The target is an HTH hxlR-type domain-containing protein from bacteria.

Target sequence: MTAPAPHPSPTEPPPTCAVTTTVGVIGGKWKAVAVYHLLGGPRRFSELQRRMPGVTQRILTLQLRELEADGLVHREVYPQVPPKVEYSLTPLGRTLEPIVRAMLAWGETYRQREQDT

Starting binder sequence: MSREELLQRLKDKLEDYEVILNQPVGEVAYMEDGEKKYYSEEEGKKYLKKEIEKIKEAIKKLQ

Predicted complex (target, then binder):
Amino acid sequence: MTAPAPHPSPTEPPPTCAVTTTVGVIGGKWKAVAVYHLLGGPRRFSELQRRMPGVTQRILTLQLRELEADGLVHREVYPQVPPKVEYSLTPLGRTLEPIVRAMLAWGETYRQREQDT
Amino acid sequence: MSREELLQRLKDKLEDYEVILNQPVGEVAYMEDGEKKYYSEEEGKKYLKKEIEKIKEAIKKLQ
Repeated sequence: MTAPAPHPSPTEPPPTCAVTTTVGVIGGKWKAVAVYHLLGGPRRFSELQRRMPGVTQRILTLQLRELEADGLVHREVYPQVPPKVEYSLTPLGRTLEPIVRAMLAWGETYRQREQDT
Repeated sequence: MSREELLQRLKDKLEDYEVILNQPVGEVAYMEDGEKKYYSEEEGKKYLKKEIEKIKEAIKKLQ
């Protein structure tokens, strides 16, 4: 069952497709994957990176900064020696859960098709 | 703890410290002679650089 598509008001220019907005925020190879692994709770950088084979320190740092700037990820610094830093989803970031889970499910199905052919 | 587990914990710590070194984290708390004190951000970076070198040496000995 599909929901009706939204439609713009006739007196305004049509909006940019909202899928474009979503892709602009979590698109690319790593942001949605980072969000997915943060669904499990706060993680240190190394814990997140280990779940994301192939991502470099520089790339993941940039991805997390952008997610933080967009209000999706919270970076908590604990003032201790040595310092501890954890990343977690904000309430807004957690609203991405159904999206990233659907991406996972689709990706798993697609991956199996390649193995079977 | 196994040698593999210790090595992984050291690698994780190294990664976390290198990331912290490259980002502002503010003051860093520490214990000196049983008293809690604070590093400035620059002192904290100097401390982290020393810890990073210790970790790198420990990793080298385990490999």

All structures and outcomes described here are computed predictions that have not been verified by measurement.

## Variant 1: D16->V

Given the swap D16->V in the binder's first helix, the model expected greatly diminished binding. The aspartate had rested against target R44 and S46, hydrogen bonding to the serine's backbone and side chain. With valine, the binder could not be placed reliably, probably because a hydrocarbon side chain cannot accept those bonds. The starting design was retained.

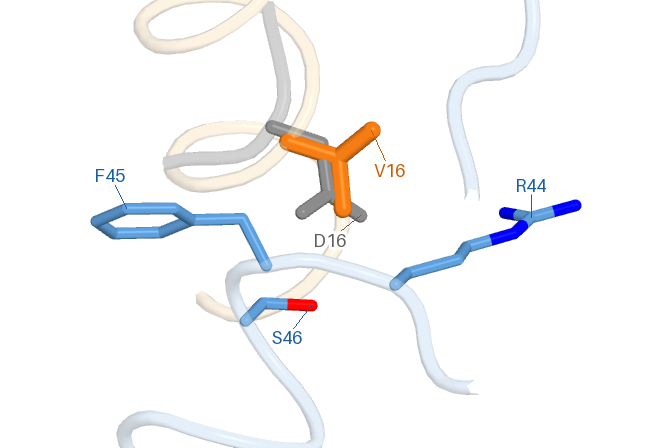
D16->V laid onto the earlier design's pose, with the old side chain in gray, the new one in orange and target R44, F45 and S46 in blue. The close-ups each come from a single predicted structure, whose polar contacts are dashed; the text goes by what most predictions agree on, which may be fewer bonds.

## Variant 2: E27->F

E27->F, in a binder loop, was predicted to be roughly neutral for binding. The glutamate had only grazed target P79, whereas phenylalanine lay against target P83. Other contacts were both gained and lost, including the loss of a backbone hydrogen bond between binder A29 and target V81, so the changes may have cancelled. The swap was set aside.

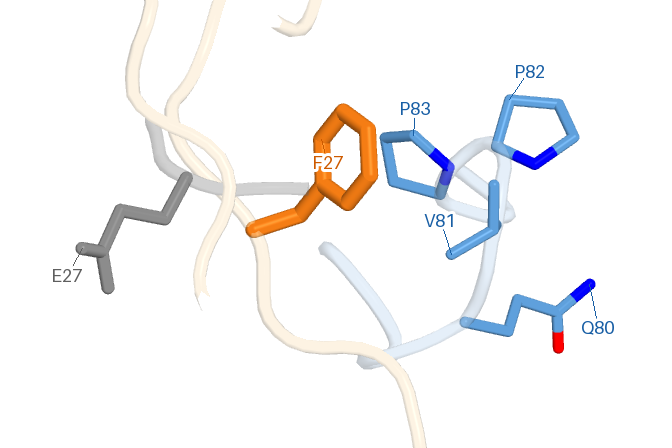
E27->F beside target Q80, V81, P82 and P83.

## Variant 3: E15->I

E15->I, in the binder's first helix, made the predicted binding stronger. Isoleucine kept the contacts with target F45 and S46, while giving up the glutamate's contact with target Q57 and its hydrogen bond to target Q49. A nonpolar side chain plausibly suited the phenyl ring better than a carboxylate, which is costly to withdraw from water. This became the best design so far.

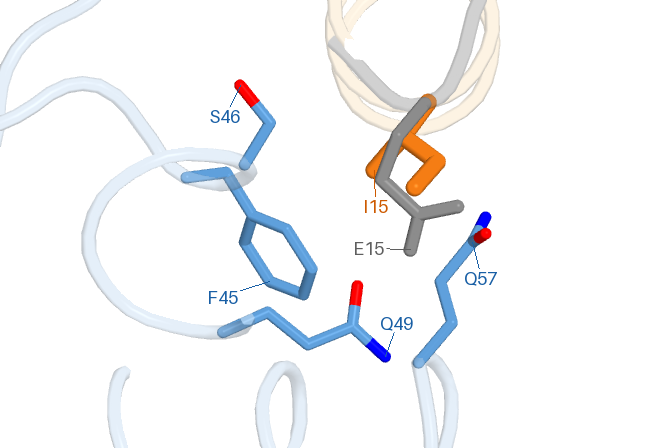
E15->I beside target F45, S46, Q49 and Q57.

## Variant 4: D16->T

In the model, D16->T in the binder's first helix appeared to compromise binding severely. Aspartate had touched target R44 and hydrogen bonded to target S46, but the threonine variant found no dependable binding position. Although threonine can form hydrogen bonds, its uncharged, branched side chain seemed a poor substitute for a carboxylate. The aspartate stayed.

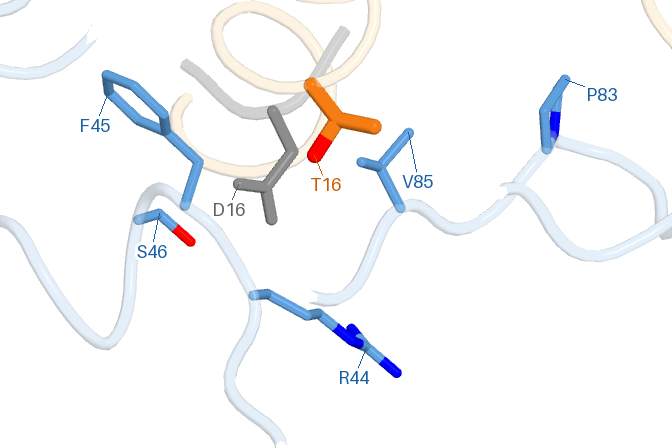
D16->T with target R44, F45, S46, P83 and V85.

## Variant 5: A29->W

With A29->W in the binder's first strand, the model expected improved binding. In the best design so far, alanine had simply rested on target P79. Tryptophan lay against target P79 and Q80, and its backbone hydrogen bonded to those of target P79 and V81. Neighbouring binder V28 also reached target P79. The broad indole ring may have steadied the strand against this target loop, helping the backbones pair. The swap was carried forward.

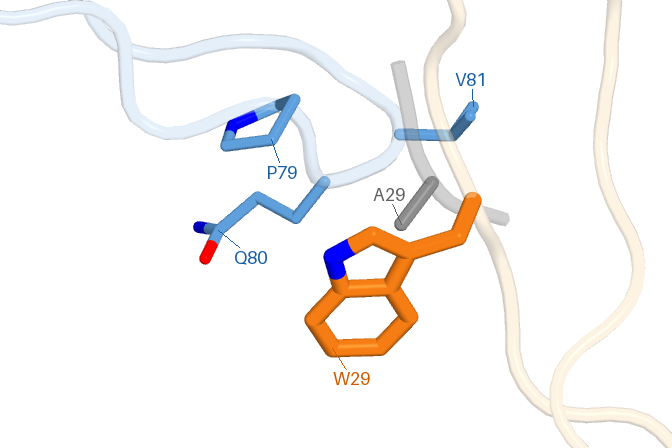
A29->W beside target P79, Q80 and V81.

## Variant 6: I15->E

I15->E, which returned glutamate to the binder's first helix, was predicted to be highly detrimental relative to the best design so far. Glutamate still touched target F45 and S46, reached target Q49 and Q57, and restored the hydrogen bond to Q49. The result again suggested that nonpolar contact beside the aromatic ring was worth more than a polar bond that must compete with water. Isoleucine was retained.

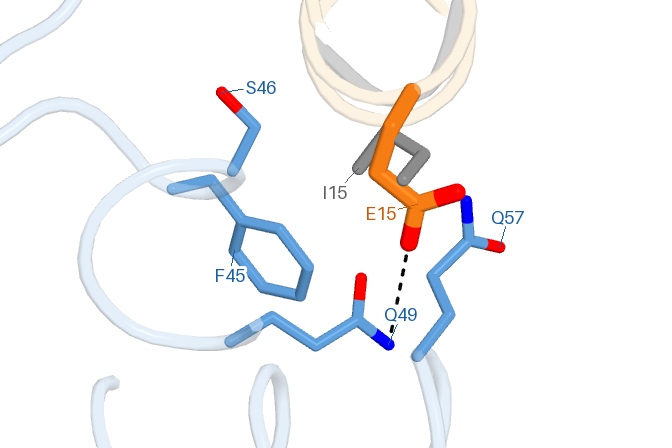
I15->E with target F45, S46, Q49 and Q57.

## Variant 7: V25->I

V25->I, in the loop after the binder's first helix, strengthened the computed binding. Both residues rested on target V77, so the contacts alone did not explain the gain. Isoleucine's extra carbon may have fitted that nonpolar surface more closely. It joined I15 and W29 in the best design so far.

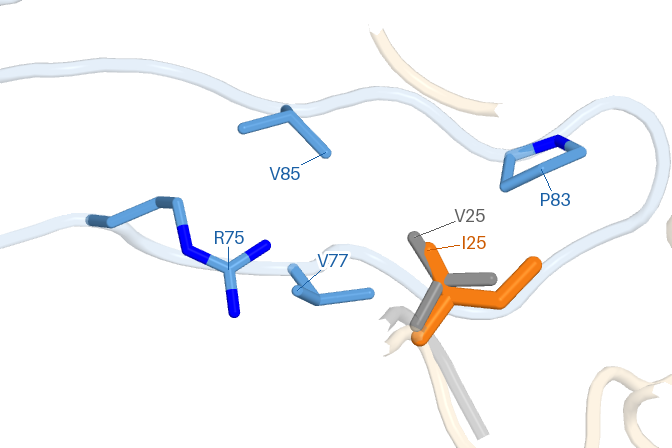
V25->I among target R75, V77, P83 and V85.

## Variant 8: E18->L

According to the model, E18->L in the binder's first helix appeared about neutral. Glutamate and leucine alike only brushed target Q57, and the loss of contact between binder Y39 and target V81 had little evident cost. At this marginal position, leucine probably had little surface to bury. The swap was not adopted.

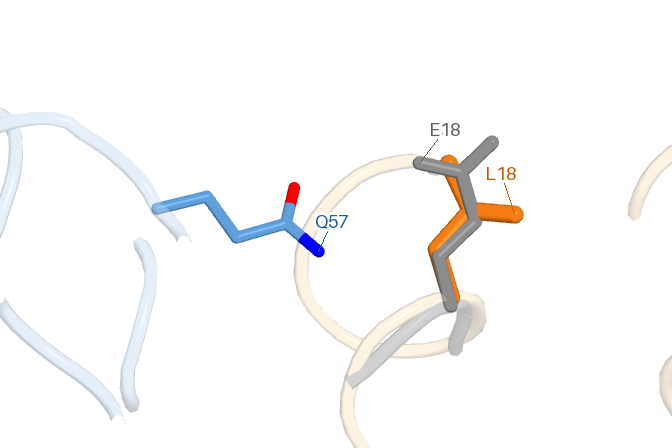
E18->L near target Q57.

## Variant 9: V28->F

Given V28->F in the binder's first strand, much poorer binding was expected. Valine had sat against target P79 and V81, while phenylalanine met target V81 and P83. Binder P24 also lost its backbone hydrogen bond to target R75. The bulky, rigid ring may have shifted the adjoining binder loop. Valine remained in place.

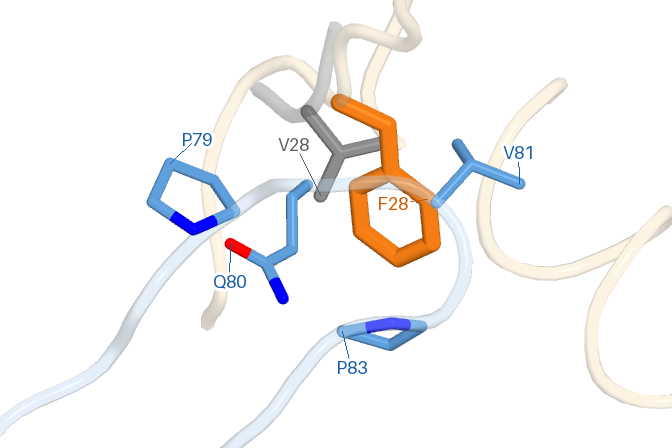
V28->F beside target P79, Q80, V81 and P83.

## Variant 10: D16->Q

D16->Q, in the binder's first helix, was predicted to be very damaging to binding. In the best design so far, aspartate formed a salt bridge with target R44 as well as hydrogen bonding to target S46. Glutamine touched both residues and still bonded to the serine, but lost the salt bridge and the bond to the serine's backbone. The longer, neutral amide apparently lacked the charge and geometry that this site favored, and it was discarded.

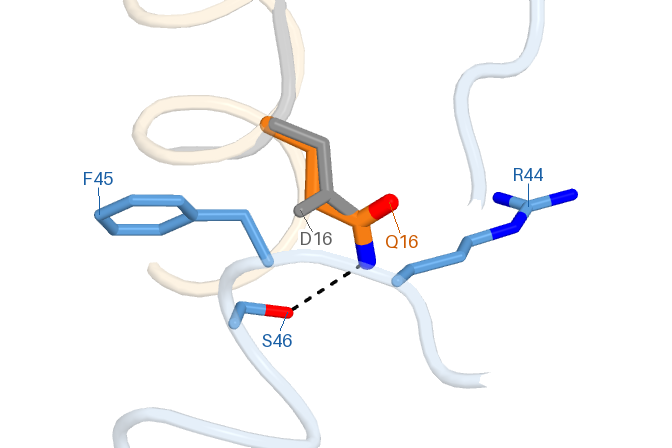
D16->Q with target R44, F45 and S46.

## Variant 11: P24->W

P24->W, in the loop after the binder's first helix, made the modelled binding weaker. The proline's backbone had hydrogen bonded to target R75, whereas tryptophan made no lasting contact. Adjacent binder Q23 lost its hydrogen bonds to target R75 and Y87, although binder Q8 gained contact with target R50. Proline restricts the backbone, and probably held the loop in a shape suited to those bonds. It was kept.

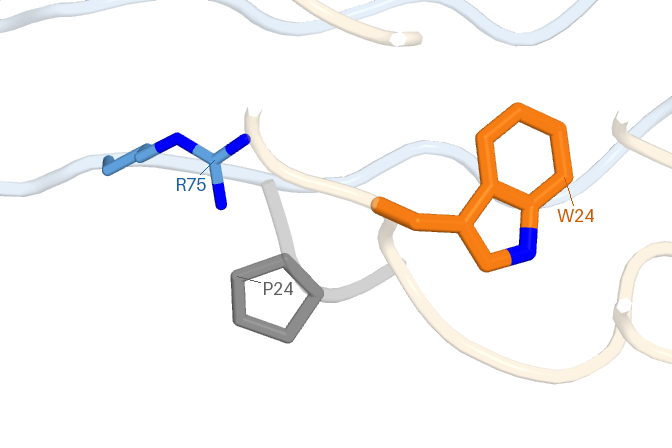
P24->W near target R75.

## Variant 12: I20->V

In the predictions, I20->V in the binder's first helix appeared to impair binding. Valine touched the same target residues, P83, K84 and V85. Nearby, however, binder V19 left target Q57, and the hydrogen bonds from binder Q23 to target Y87 and from binder P24 to target R75 disappeared. The shorter side chain may have reseated the helix, at a cost that a new bond from binder E18 to target Q57 did not repay. Isoleucine stayed.

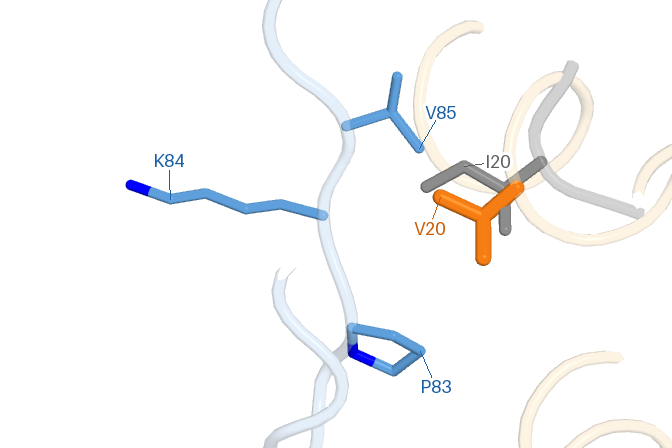
I20->V against target P83, K84 and V85.

## Variant 13: D16->S

With D16->S in the binder's first helix, the model expected sharply reduced binding. No trustworthy arrangement of the complex emerged. Serine's short, neutral side chain presumably could not replace the aspartate's salt bridge to target R44 together with its hydrogen bonds to target S46. As serine is unbranched, branching alone could not account for the losses at this position. The swap was rejected.

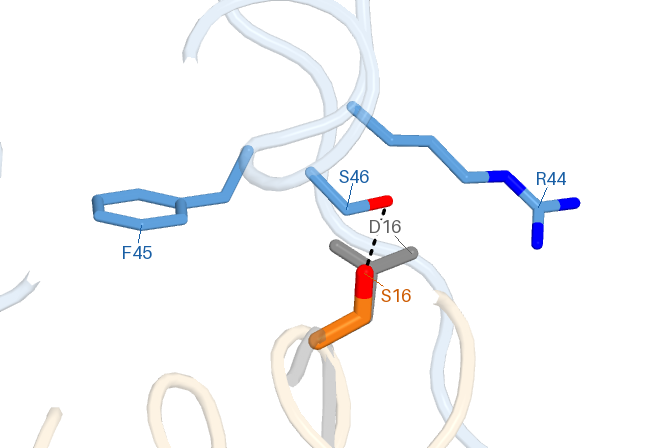
D16->S with target R44, F45 and S46.

## Variant 14: V19->M

V19->M, in the binder's first helix, was computed to be strongly detrimental. Valine had lain against target F45 and Q57; methionine kept F45 but met target T61 instead of Q57. Binder Q8 gained contact with target R50, while binder Q23 and P24 lost their hydrogen bonds to target Y87 and R75, respectively. The longer side chain may have displaced the end of the helix and the following loop. Valine was retained.

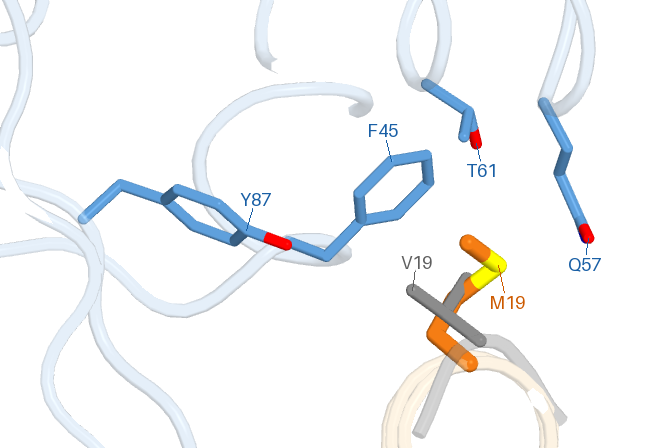
V19->M among target F45, Q57, T61 and Y87.

## Variant 15: V28->I

V28->I, in the binder's first strand, left the predicted binding essentially unchanged. Isoleucine preserved valine's contacts with target P79 and V81 and added P83. Elsewhere, binder D12 came to rest against target R50, while binder I25 parted from target V77. The site seemed to tolerate a modest aliphatic enlargement better than an aromatic ring, but the swap was not carried forward.

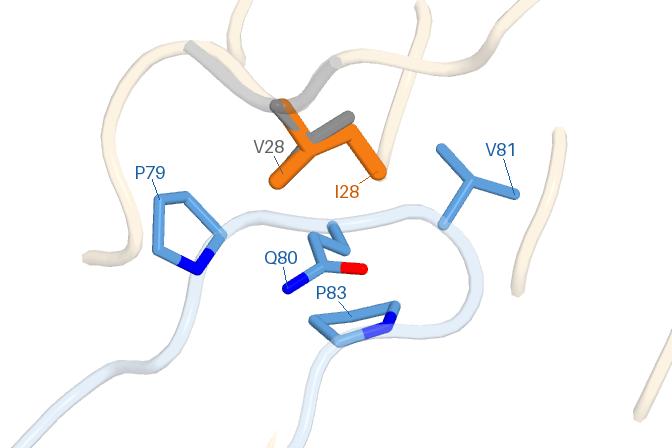
V28->I beside target P79, Q80, V81 and P83.

## Variant 16: W29->M

According to the model, W29->M in the binder's first strand appeared to weaken binding. The backbone hydrogen bonds to target P79 and V81 survived, but the tryptophan's packing against target P79 and Q80 was lost. This suggested that the flat ring contributed something beyond backbone pairing, which a slender, flexible side chain could not supply. Tryptophan was kept.

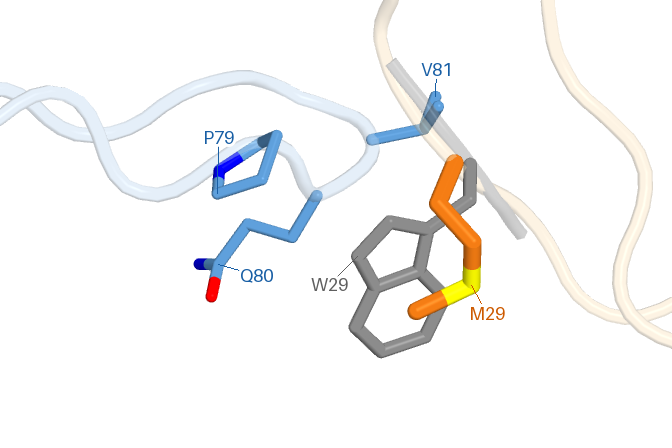
W29->M beside target P79, Q80 and V81.

## What the target favored

The best design overall combined E15->I, A29->W and V25->I, and was predicted to bind far better than the starting design.

Final binder sequence: MSREELLQRLKDKLIDYEVILNQPIGEVWYMEDGEKKYYSEEEGKKYLKKEIEKIKEAIKKLQ

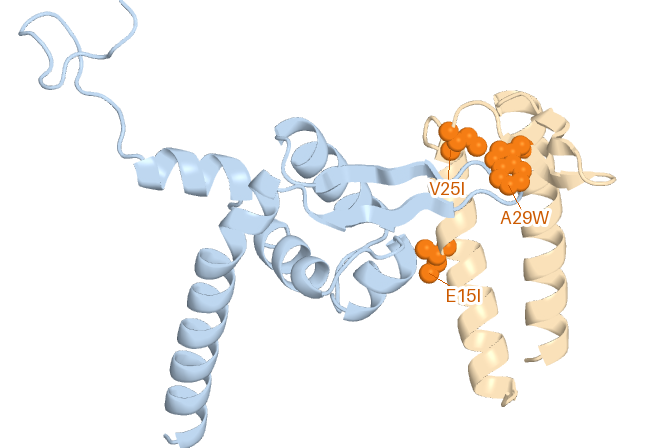
The final complex, with the target in pale blue, the binder in pale orange and the side chains introduced by E15->I, V25->I and A29->W as orange spheres.

The predictions most consistently favored aspartate at binder position 16, paired with target R44 and S46. Valine, threonine, glutamine and serine all fared far worse. Around this polar anchor, the preference was for branched nonpolar side chains of particular sizes: binder I15 and V19 against target F45, I20 against target P83 to V85, and I25 against target V77. In the binder's loop, proline was preferred at 24, where it appeared to support the hydrogen bonds to target R75 and Y87. Along the target loop from P79 to V81, the model favored valine or isoleucine at binder position 28 and the broad ring of tryptophan at 29.

The same predictions argued against glutamate at binder position 15, the longer methionine at 19, the shorter valine at 20, and the aromatic rings tried at 24 and 28. Hydrophobic residues at the peripheral positions 18 and 27 brought no computed benefit, so added nonpolar surface seemed to help only where its shape fitted the target and left the neighbouring hydrogen bonds intact.